Editing a nanobody against the NHR domain of NEURL3

The target is the NHR domain of the human E3 ubiquitin-protein ligase NEURL3: ALRFHAEAKGAQVRLDTRGCIAHRRTTFHDGIVFSQRPVRLGERVALRVLREESGWCGGLRVGFTRLDPACVSVPSLPPFLCPDLEEQSPTWAAVLPEGCALTGDLVRFWVDRRGCLFAKVNAGCRLLLREGVPVGAPLWAVMDVYGTTKAIELLDP

The starting binder is a nanobody (VHH): QVQLQESGGGLVQPGGSLRLSCAASGFTFSDYDMSWVRQAPGEGREWVSDIGGGGKKTFYADSVKGRFTIARDNVKNTLYLLMDSLKSDDTAVYYCARIGEGKGDLSGGRIHWGQGTQVTVSS

The site consists mostly of target loops, with aromatic surfaces at Phe28, Trp56 and Phe80, accessible backbone from Gly55 to Cys57, and charged residues including Glu53, Arg61, Asp84 and Glu98. Edits are always to the binder, and numbering is sequential along each chain. All structures and outcomes here are computed, and none has been confirmed by experiment. Each variant is made from and compared with the baseline, the best design so far.

1. Does p.Gly53Phe + p.Lys56Val + p.Lys57Pro favour binding or disfavour it? In the binder's CDR2, Gly53 grazes target Gly55 and Cys57, Lys56 has no stable contact, and Lys57 lies against target Gly55 and Trp56 while salt-bridging Glu53. The set is predicted to favour binding and becomes the baseline. Phe53 covers target Gly55 through Cys57, Val56 brushes Gly55, and Pro57 meets Gly55 and Trp56. Binder Phe59 also reaches target Glu53 and Trp56. Added packing may outweigh the lost salt bridge, though no single edit can take the credit.

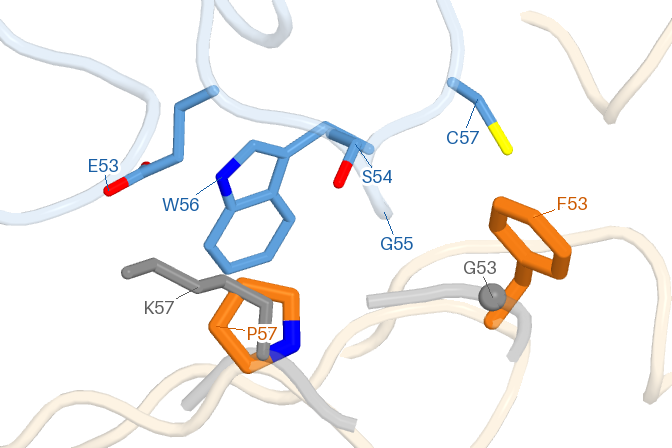
Edits p.Gly53Phe + p.Lys57Pro beside target Glu53 through Cys57, with old side chains grey, new ones orange and target residues blue. The close-ups each come from a single predicted structure, whose polar contacts are dashed; the text follows the consensus of the predictions, so the two can differ.

2. Would ordering p.Pro57Tyr give me a better binder than I have now? Binder Pro57 rests on target Gly55 and Trp56. No, the prediction is a worse binder, so proline stays. The variant cannot be placed reliably. Tyrosine may be too bulky here, or proline's rigidity may help shape the loop.

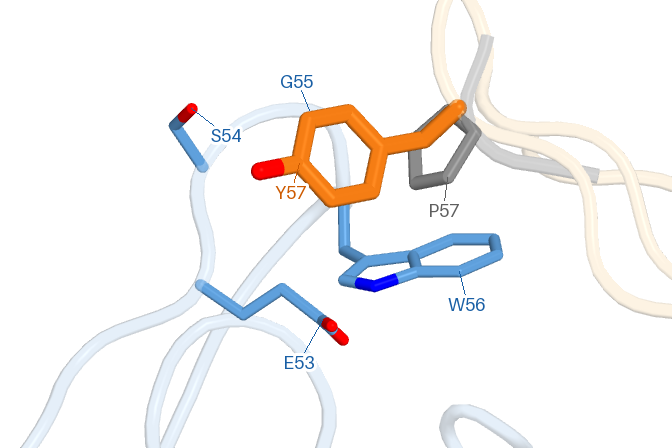
Edit p.Pro57Tyr beside target Glu53, Ser54, Gly55 and Trp56.

3. What happens to binding in the p.Phe53Pro variant? The binder's ring lies across target Gly55, Trp56 and Cys57. Predicted binding stays about level, and Phe53 is kept. Proline meets only target Cys57, and binder Phe59 loses its added contacts, but binder Glu101 and Ile111 reach target Val95 and Pro83 respectively. These shifts may cancel out.

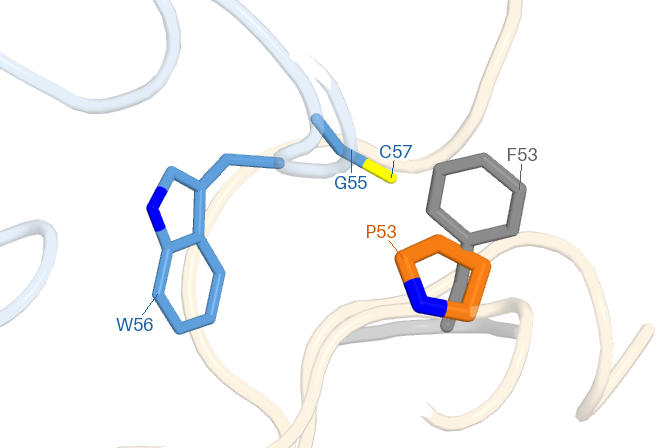
Edit p.Phe53Pro beside target Gly55, Trp56 and Cys57.

4. Does the p.Glu101Ile variant gain or lose affinity for the target? Glu101, in CDR3, forms a salt bridge with target Arg61. The variant loses a great deal of predicted affinity and is dropped. No dependable pose emerges. A branched hydrocarbon may suit the arginine's surroundings poorly, though this does not show that a charge is required.

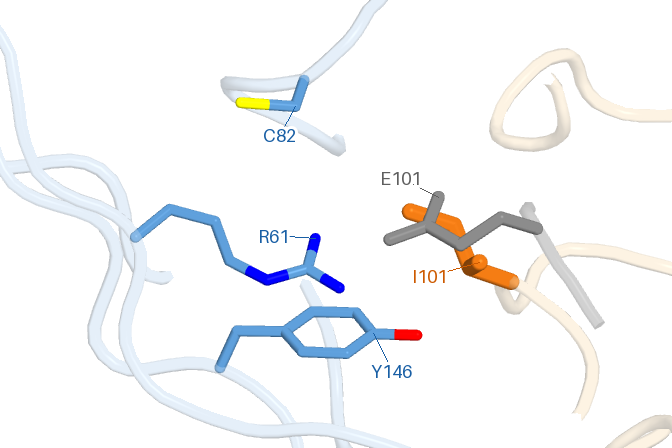
Edit p.Glu101Ile near target Arg61, Cys82 and Tyr146, with the old binder laid onto the new pose.

5. Does p.Asp50Leu favour binding or disfavour it? Asp50, in CDR2, sits against target Phe28 and Trp56 and hydrogen-bonds to His29. The edit strongly disfavours modelled binding, so Asp50 stays. The resulting complex is uncertain, but leucine's side chain cannot hydrogen-bond, which suggests that this spot needs a polar group despite its aromatic neighbours.

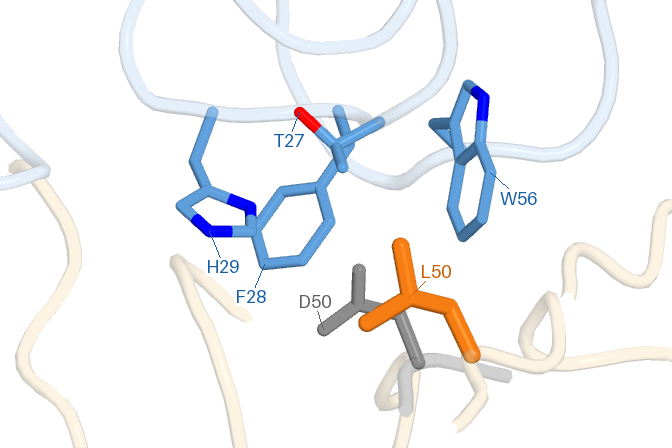
Edit p.Asp50Leu among target Thr27, Phe28, His29 and Trp56.

6. Would ordering p.Asp33Leu + p.Val56Gln + p.Arg110Ile give me a better binder? Asp33, in CDR1, nestles against target Phe28, Trp56 and Cys57 and hydrogen-bonds to the Cys57 backbone. Binder Val56 and Arg110 only skim target Gly55 and Pro83 respectively. No, a far worse binder is expected, and the baseline stands. There is no trustworthy pose to inspect. Losing the hydrogen bond is a plausible cause, but the edits cannot be separated.

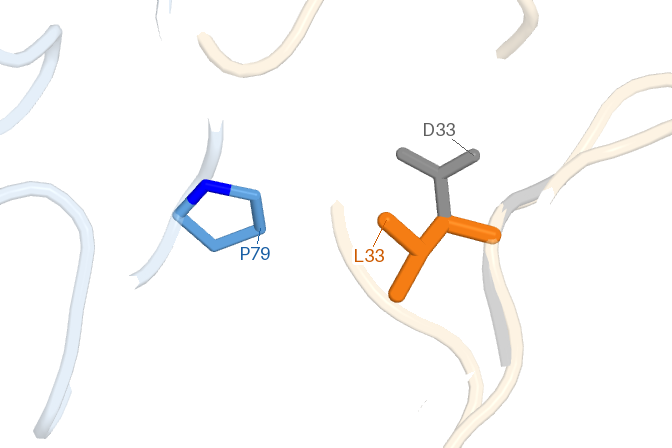
Edit p.Asp33Leu near target Pro79, with the old binder laid onto the new pose.

7. What happens to binding in the p.Asp33Asn variant? Binder Asp33 holds the target's Cys57 backbone, next to Phe28 and Trp56. Predicted binding goes up, and Asn33 joins the baseline. It keeps the same contacts, while binder Lys103 reaches target Cys57 and binder Phe59 leaves target Glu53 and Trp56. A neutral amide probably costs less to bury beside aromatic rings than a charged carboxylate does.

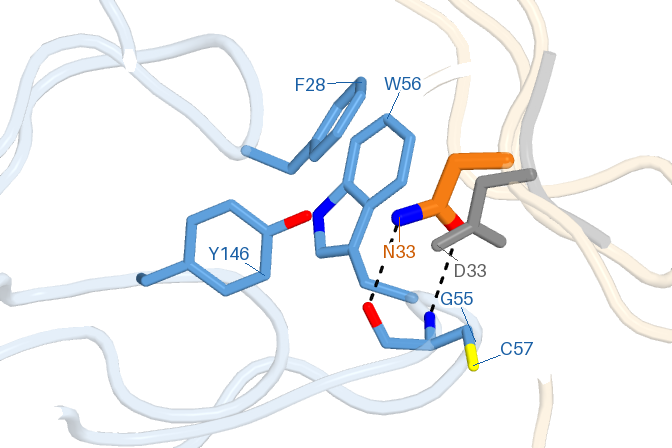
Edit p.Asp33Asn among target Phe28, Trp56, Cys57 and Tyr146.

8. Does the p.Glu101Pro variant gain or lose affinity? Binder Glu101 now touches target Gly58 as well as pairing with Arg61. Neither: computed affinity is about unchanged, and Glu101 remains. Proline only grazes target Cys57 and Arg61, but the backbone of binder Gly100 gains a hydrogen bond to target Tyr146. The salt bridge thus seems replaceable when the loop finds other support.

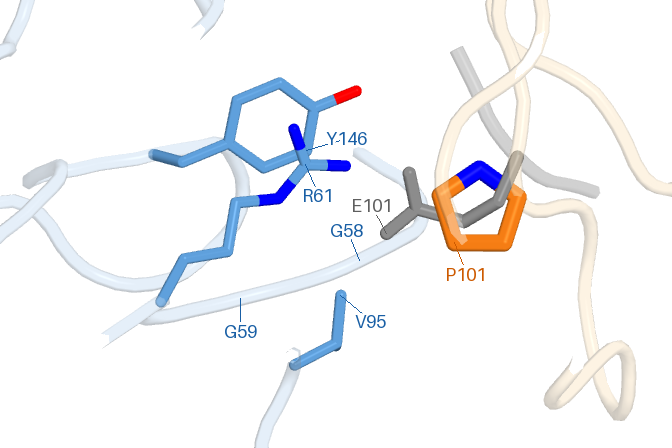
Edit p.Glu101Pro near target Gly58, Arg61, Val95 and Tyr146.

9. Does p.Phe53Arg + p.Pro57Thr + p.Glu101Asp favour binding or disfavour it? Binder Phe53 covers target Gly55 through Cys57, now with a hydrogen bond between its backbone and that of Gly55. Binder Pro57 meets target Glu53, Gly55 and Trp56, and Glu101 pairs with target Arg61. The set disfavours predicted binding and is discarded. Arg53 keeps the backbone bond but packs against only target Cys57, Thr57 loses target Glu53, and Asp101 lacks the salt bridge. New polar contacts, including a salt bridge from binder Lys103 to target Glu98, apparently fail to compensate.

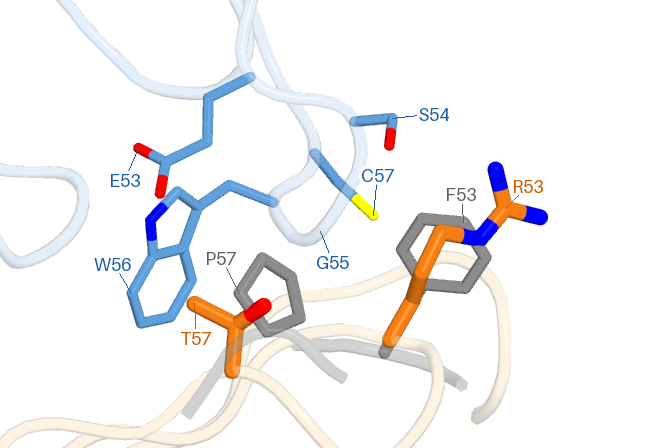
Edits p.Phe53Arg + p.Pro57Thr beside target Glu53 through Cys57.

10. Would ordering p.Asn33Met + p.Phe53Asn + p.Ile99Tyr give me a better binder? Binder Asn33 and Phe53 bond to the target backbone at Cys57 and Gly55, while Ile99, in CDR3, leans on target Phe28 and Phe80. No, it is modelled as a worse binder, and nothing carries forward. Tyr99 keeps both aromatic partners and Met33 adds target Tyr146, but Asn53 makes only glancing contact. Both bonds to the target backbone disappear, which may explain the decline.

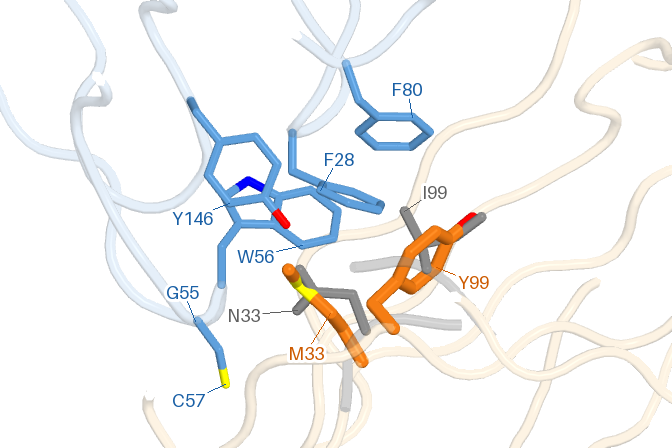
Edits p.Asn33Met + p.Ile99Tyr among target Phe28, Trp56, Cys57, Phe80 and Tyr146.

11. What happens to binding in the p.Asn33Phe variant? Binder Asn33 fits against target Phe28 and Trp56 while bonding to Cys57. Predicted binding falls steeply, so Asn33 stays. The variant finds no convincing placement. A large ring probably crowds this space, and it cannot supply the amide's hydrogen bond.

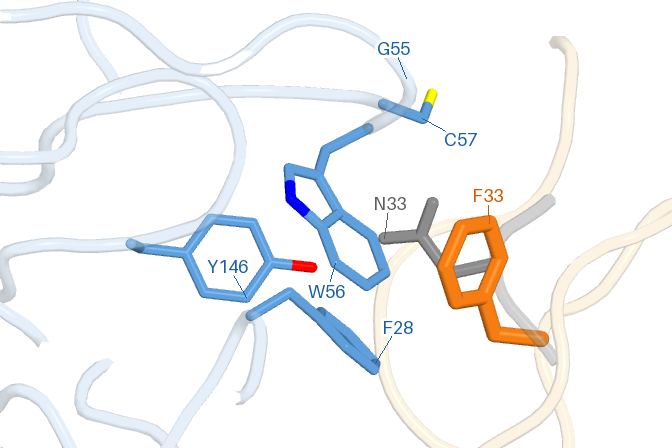
Edit p.Asn33Phe among target Phe28, Trp56, Cys57 and Tyr146.

12. Does the p.Gly104Asn variant gain or lose affinity? Gly104, in CDR3, hydrogen-bonds through its backbone to target Glu98. The variant loses predicted affinity and is set aside. Asn104 has no lasting contact with the target. Glycine may permit a backbone shape that presents this stretch of the loop to Glu98.

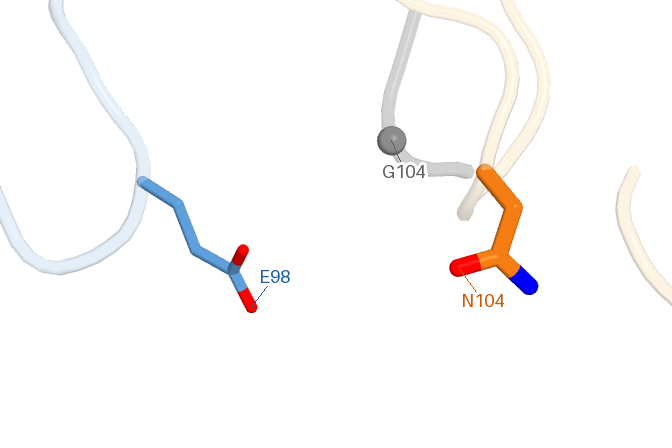
Edit p.Gly104Asn beside target Glu98.

13. Does p.Glu101Asp alone favour binding or disfavour it? Binder Glu101 touches target Gly58 and pairs with Arg61. The edit slightly favours computed binding and enters the baseline. Asp101 gives up target Gly58 but keeps the salt bridge, and binder Asp50 gains a hydrogen bond to target Thr27. The shorter acid may seat the binder a little better. This also suggests that variant 9 suffered from its other edits, or from the combination.

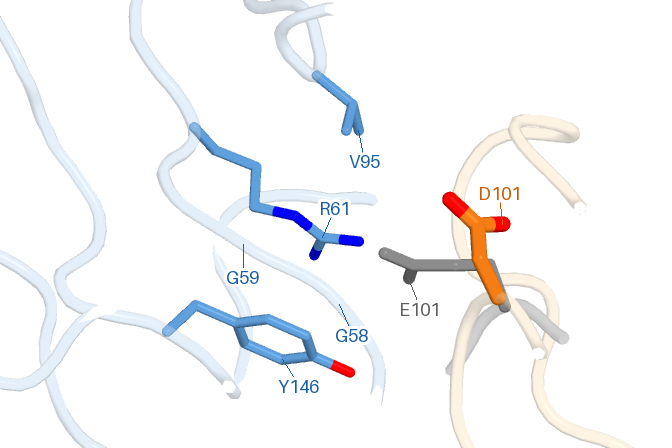
Edit p.Glu101Asp near target Gly58, Arg61, Val95 and Tyr146.

14. Would ordering p.Ile111Thr give me a better binder? Ile111, in CDR3, rests against target Phe80. No, a roughly equivalent binder is predicted, and the baseline is unchanged. Thr111 hardly reaches that ring, and the bond to target Thr27 goes. However, binder Trp47 gains a hydrogen bond to target His29, and binder Leu106 meets target Val95. Either these offset the losses or isoleucine's packing contributes little.

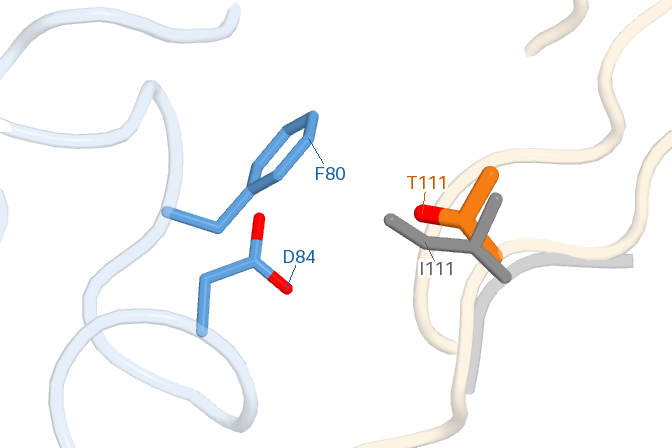
Edit p.Ile111Thr beside target Phe80 and Asp84.

15. What happens to binding with p.Pro57Thr + p.Asp101Glu + p.Gly104Asn? Binder Pro57 meets target Glu53, Gly55 and Trp56, Asp101 pairs with target Arg61, and Gly104 now just brushes target Glu98. Modelled binding drops sharply, and the set is rejected. Thr57 bonds to the target's Ser54 backbone and Glu101 keeps the salt bridge, but Asn104 makes no stable contact and the bond to target Thr27 is lost. Variants 12 and 13 cast suspicion on two of these edits, though the contacts do not explain so large a drop.

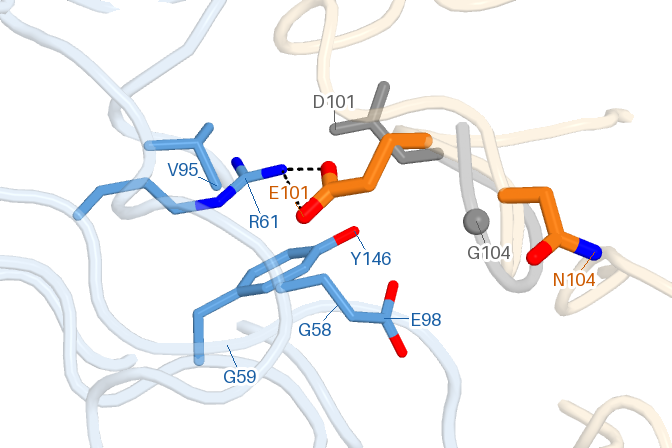
Edits p.Asp101Glu + p.Gly104Asn near target Gly58, Arg61, Val95 and Glu98.

16. Does the p.Asn33Asp variant gain or lose affinity? Binder Asn33 still touches target Phe28 and Trp56 and bonds to the Cys57 backbone. The predicted loss of affinity is large, so Asn33 is retained. Aspartate makes the same contacts, yet the hydrogen bonds to target Thr27 and Gly55 vanish, and binder Leu106 leaves target Pro97. As in variant 7, burying a charge here appears costly.

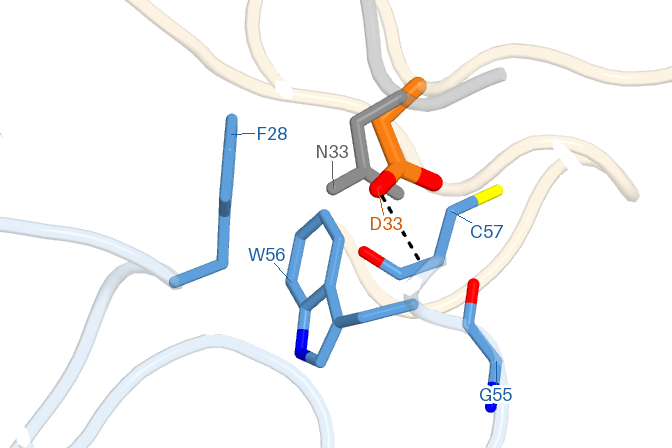
Edit p.Asn33Asp among target Phe28, Gly55, Trp56 and Cys57.

17. Does p.Ile111His favour binding or disfavour it? Binder Ile111 has target Phe80 as its only partner. The edit is predicted to favour binding and joins the baseline. His111 keeps that packing and adds a hydrogen bond to target Asp84. Its polar ring seems able to serve both neighbours, whereas threonine may be too short.

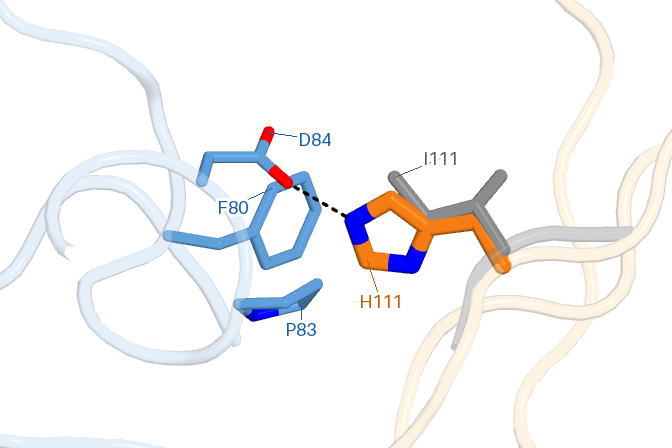
Edit p.Ile111His beside target Phe80, Pro83 and Asp84.

The best design overall is variant 17, which carries p.Asp33Asn + p.Gly53Phe + p.Lys56Val + p.Lys57Pro + p.Glu101Asp + p.Ile111His. Its interface is modelled with confidence, and it is predicted to bind far better than the starting nanobody.

Its sequence is: QVQLQESGGGLVQPGGSLRLSCAASGFTFSDYNMSWVRQAPGEGREWVSDIGFGGVPTFYADSVKGRFTIARDNVKNTLYLLMDSLKSDDTAVYYCARIGDGKGDLSGGRHHWGQGTQVTVSS

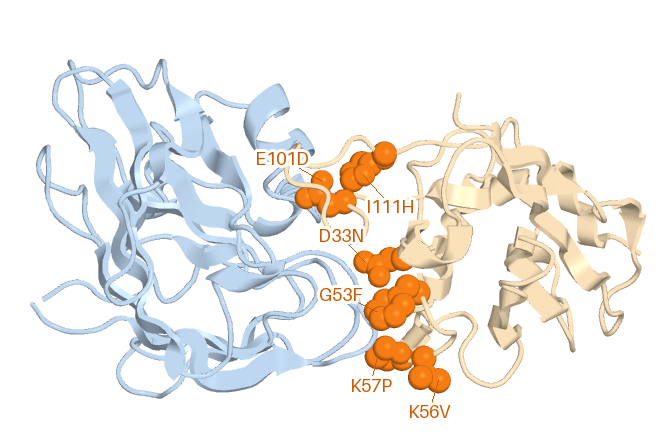
The whole final complex, with the target pale blue, the binder pale orange and side chains that differ from the start as orange spheres.

For this target, the predictions favour small polar side chains at the centre of the interface, against target Phe28 and Trp56. These are a neutral Asn33 bonding to the target's Cys57 backbone, and Asp50 bonding to target Thr27 and His29. Around them, binder Phe53 and Pro57 cover the target's Gly55 to Cys57 stretch, although proline serves about as well at 53. Binder Trp47, Phe59, Ile99 and Leu106 supply further packing, but none is tested alone.

In CDR3, the predictions favour an acid at 101 facing target Arg61, with aspartate slightly ahead of glutamate and proline tolerated. They also favour glycine at 104 near target Glu98, and histidine at 111 spanning target Phe80 and Asp84. They argue against a negative charge or bulky hydrophobic group at binder position 33, leucine at 50, tyrosine at 57, isoleucine at 101 and asparagine at 104. Even on this aromatic surface, the favoured designs keep their hydrogen bonds alongside their packing.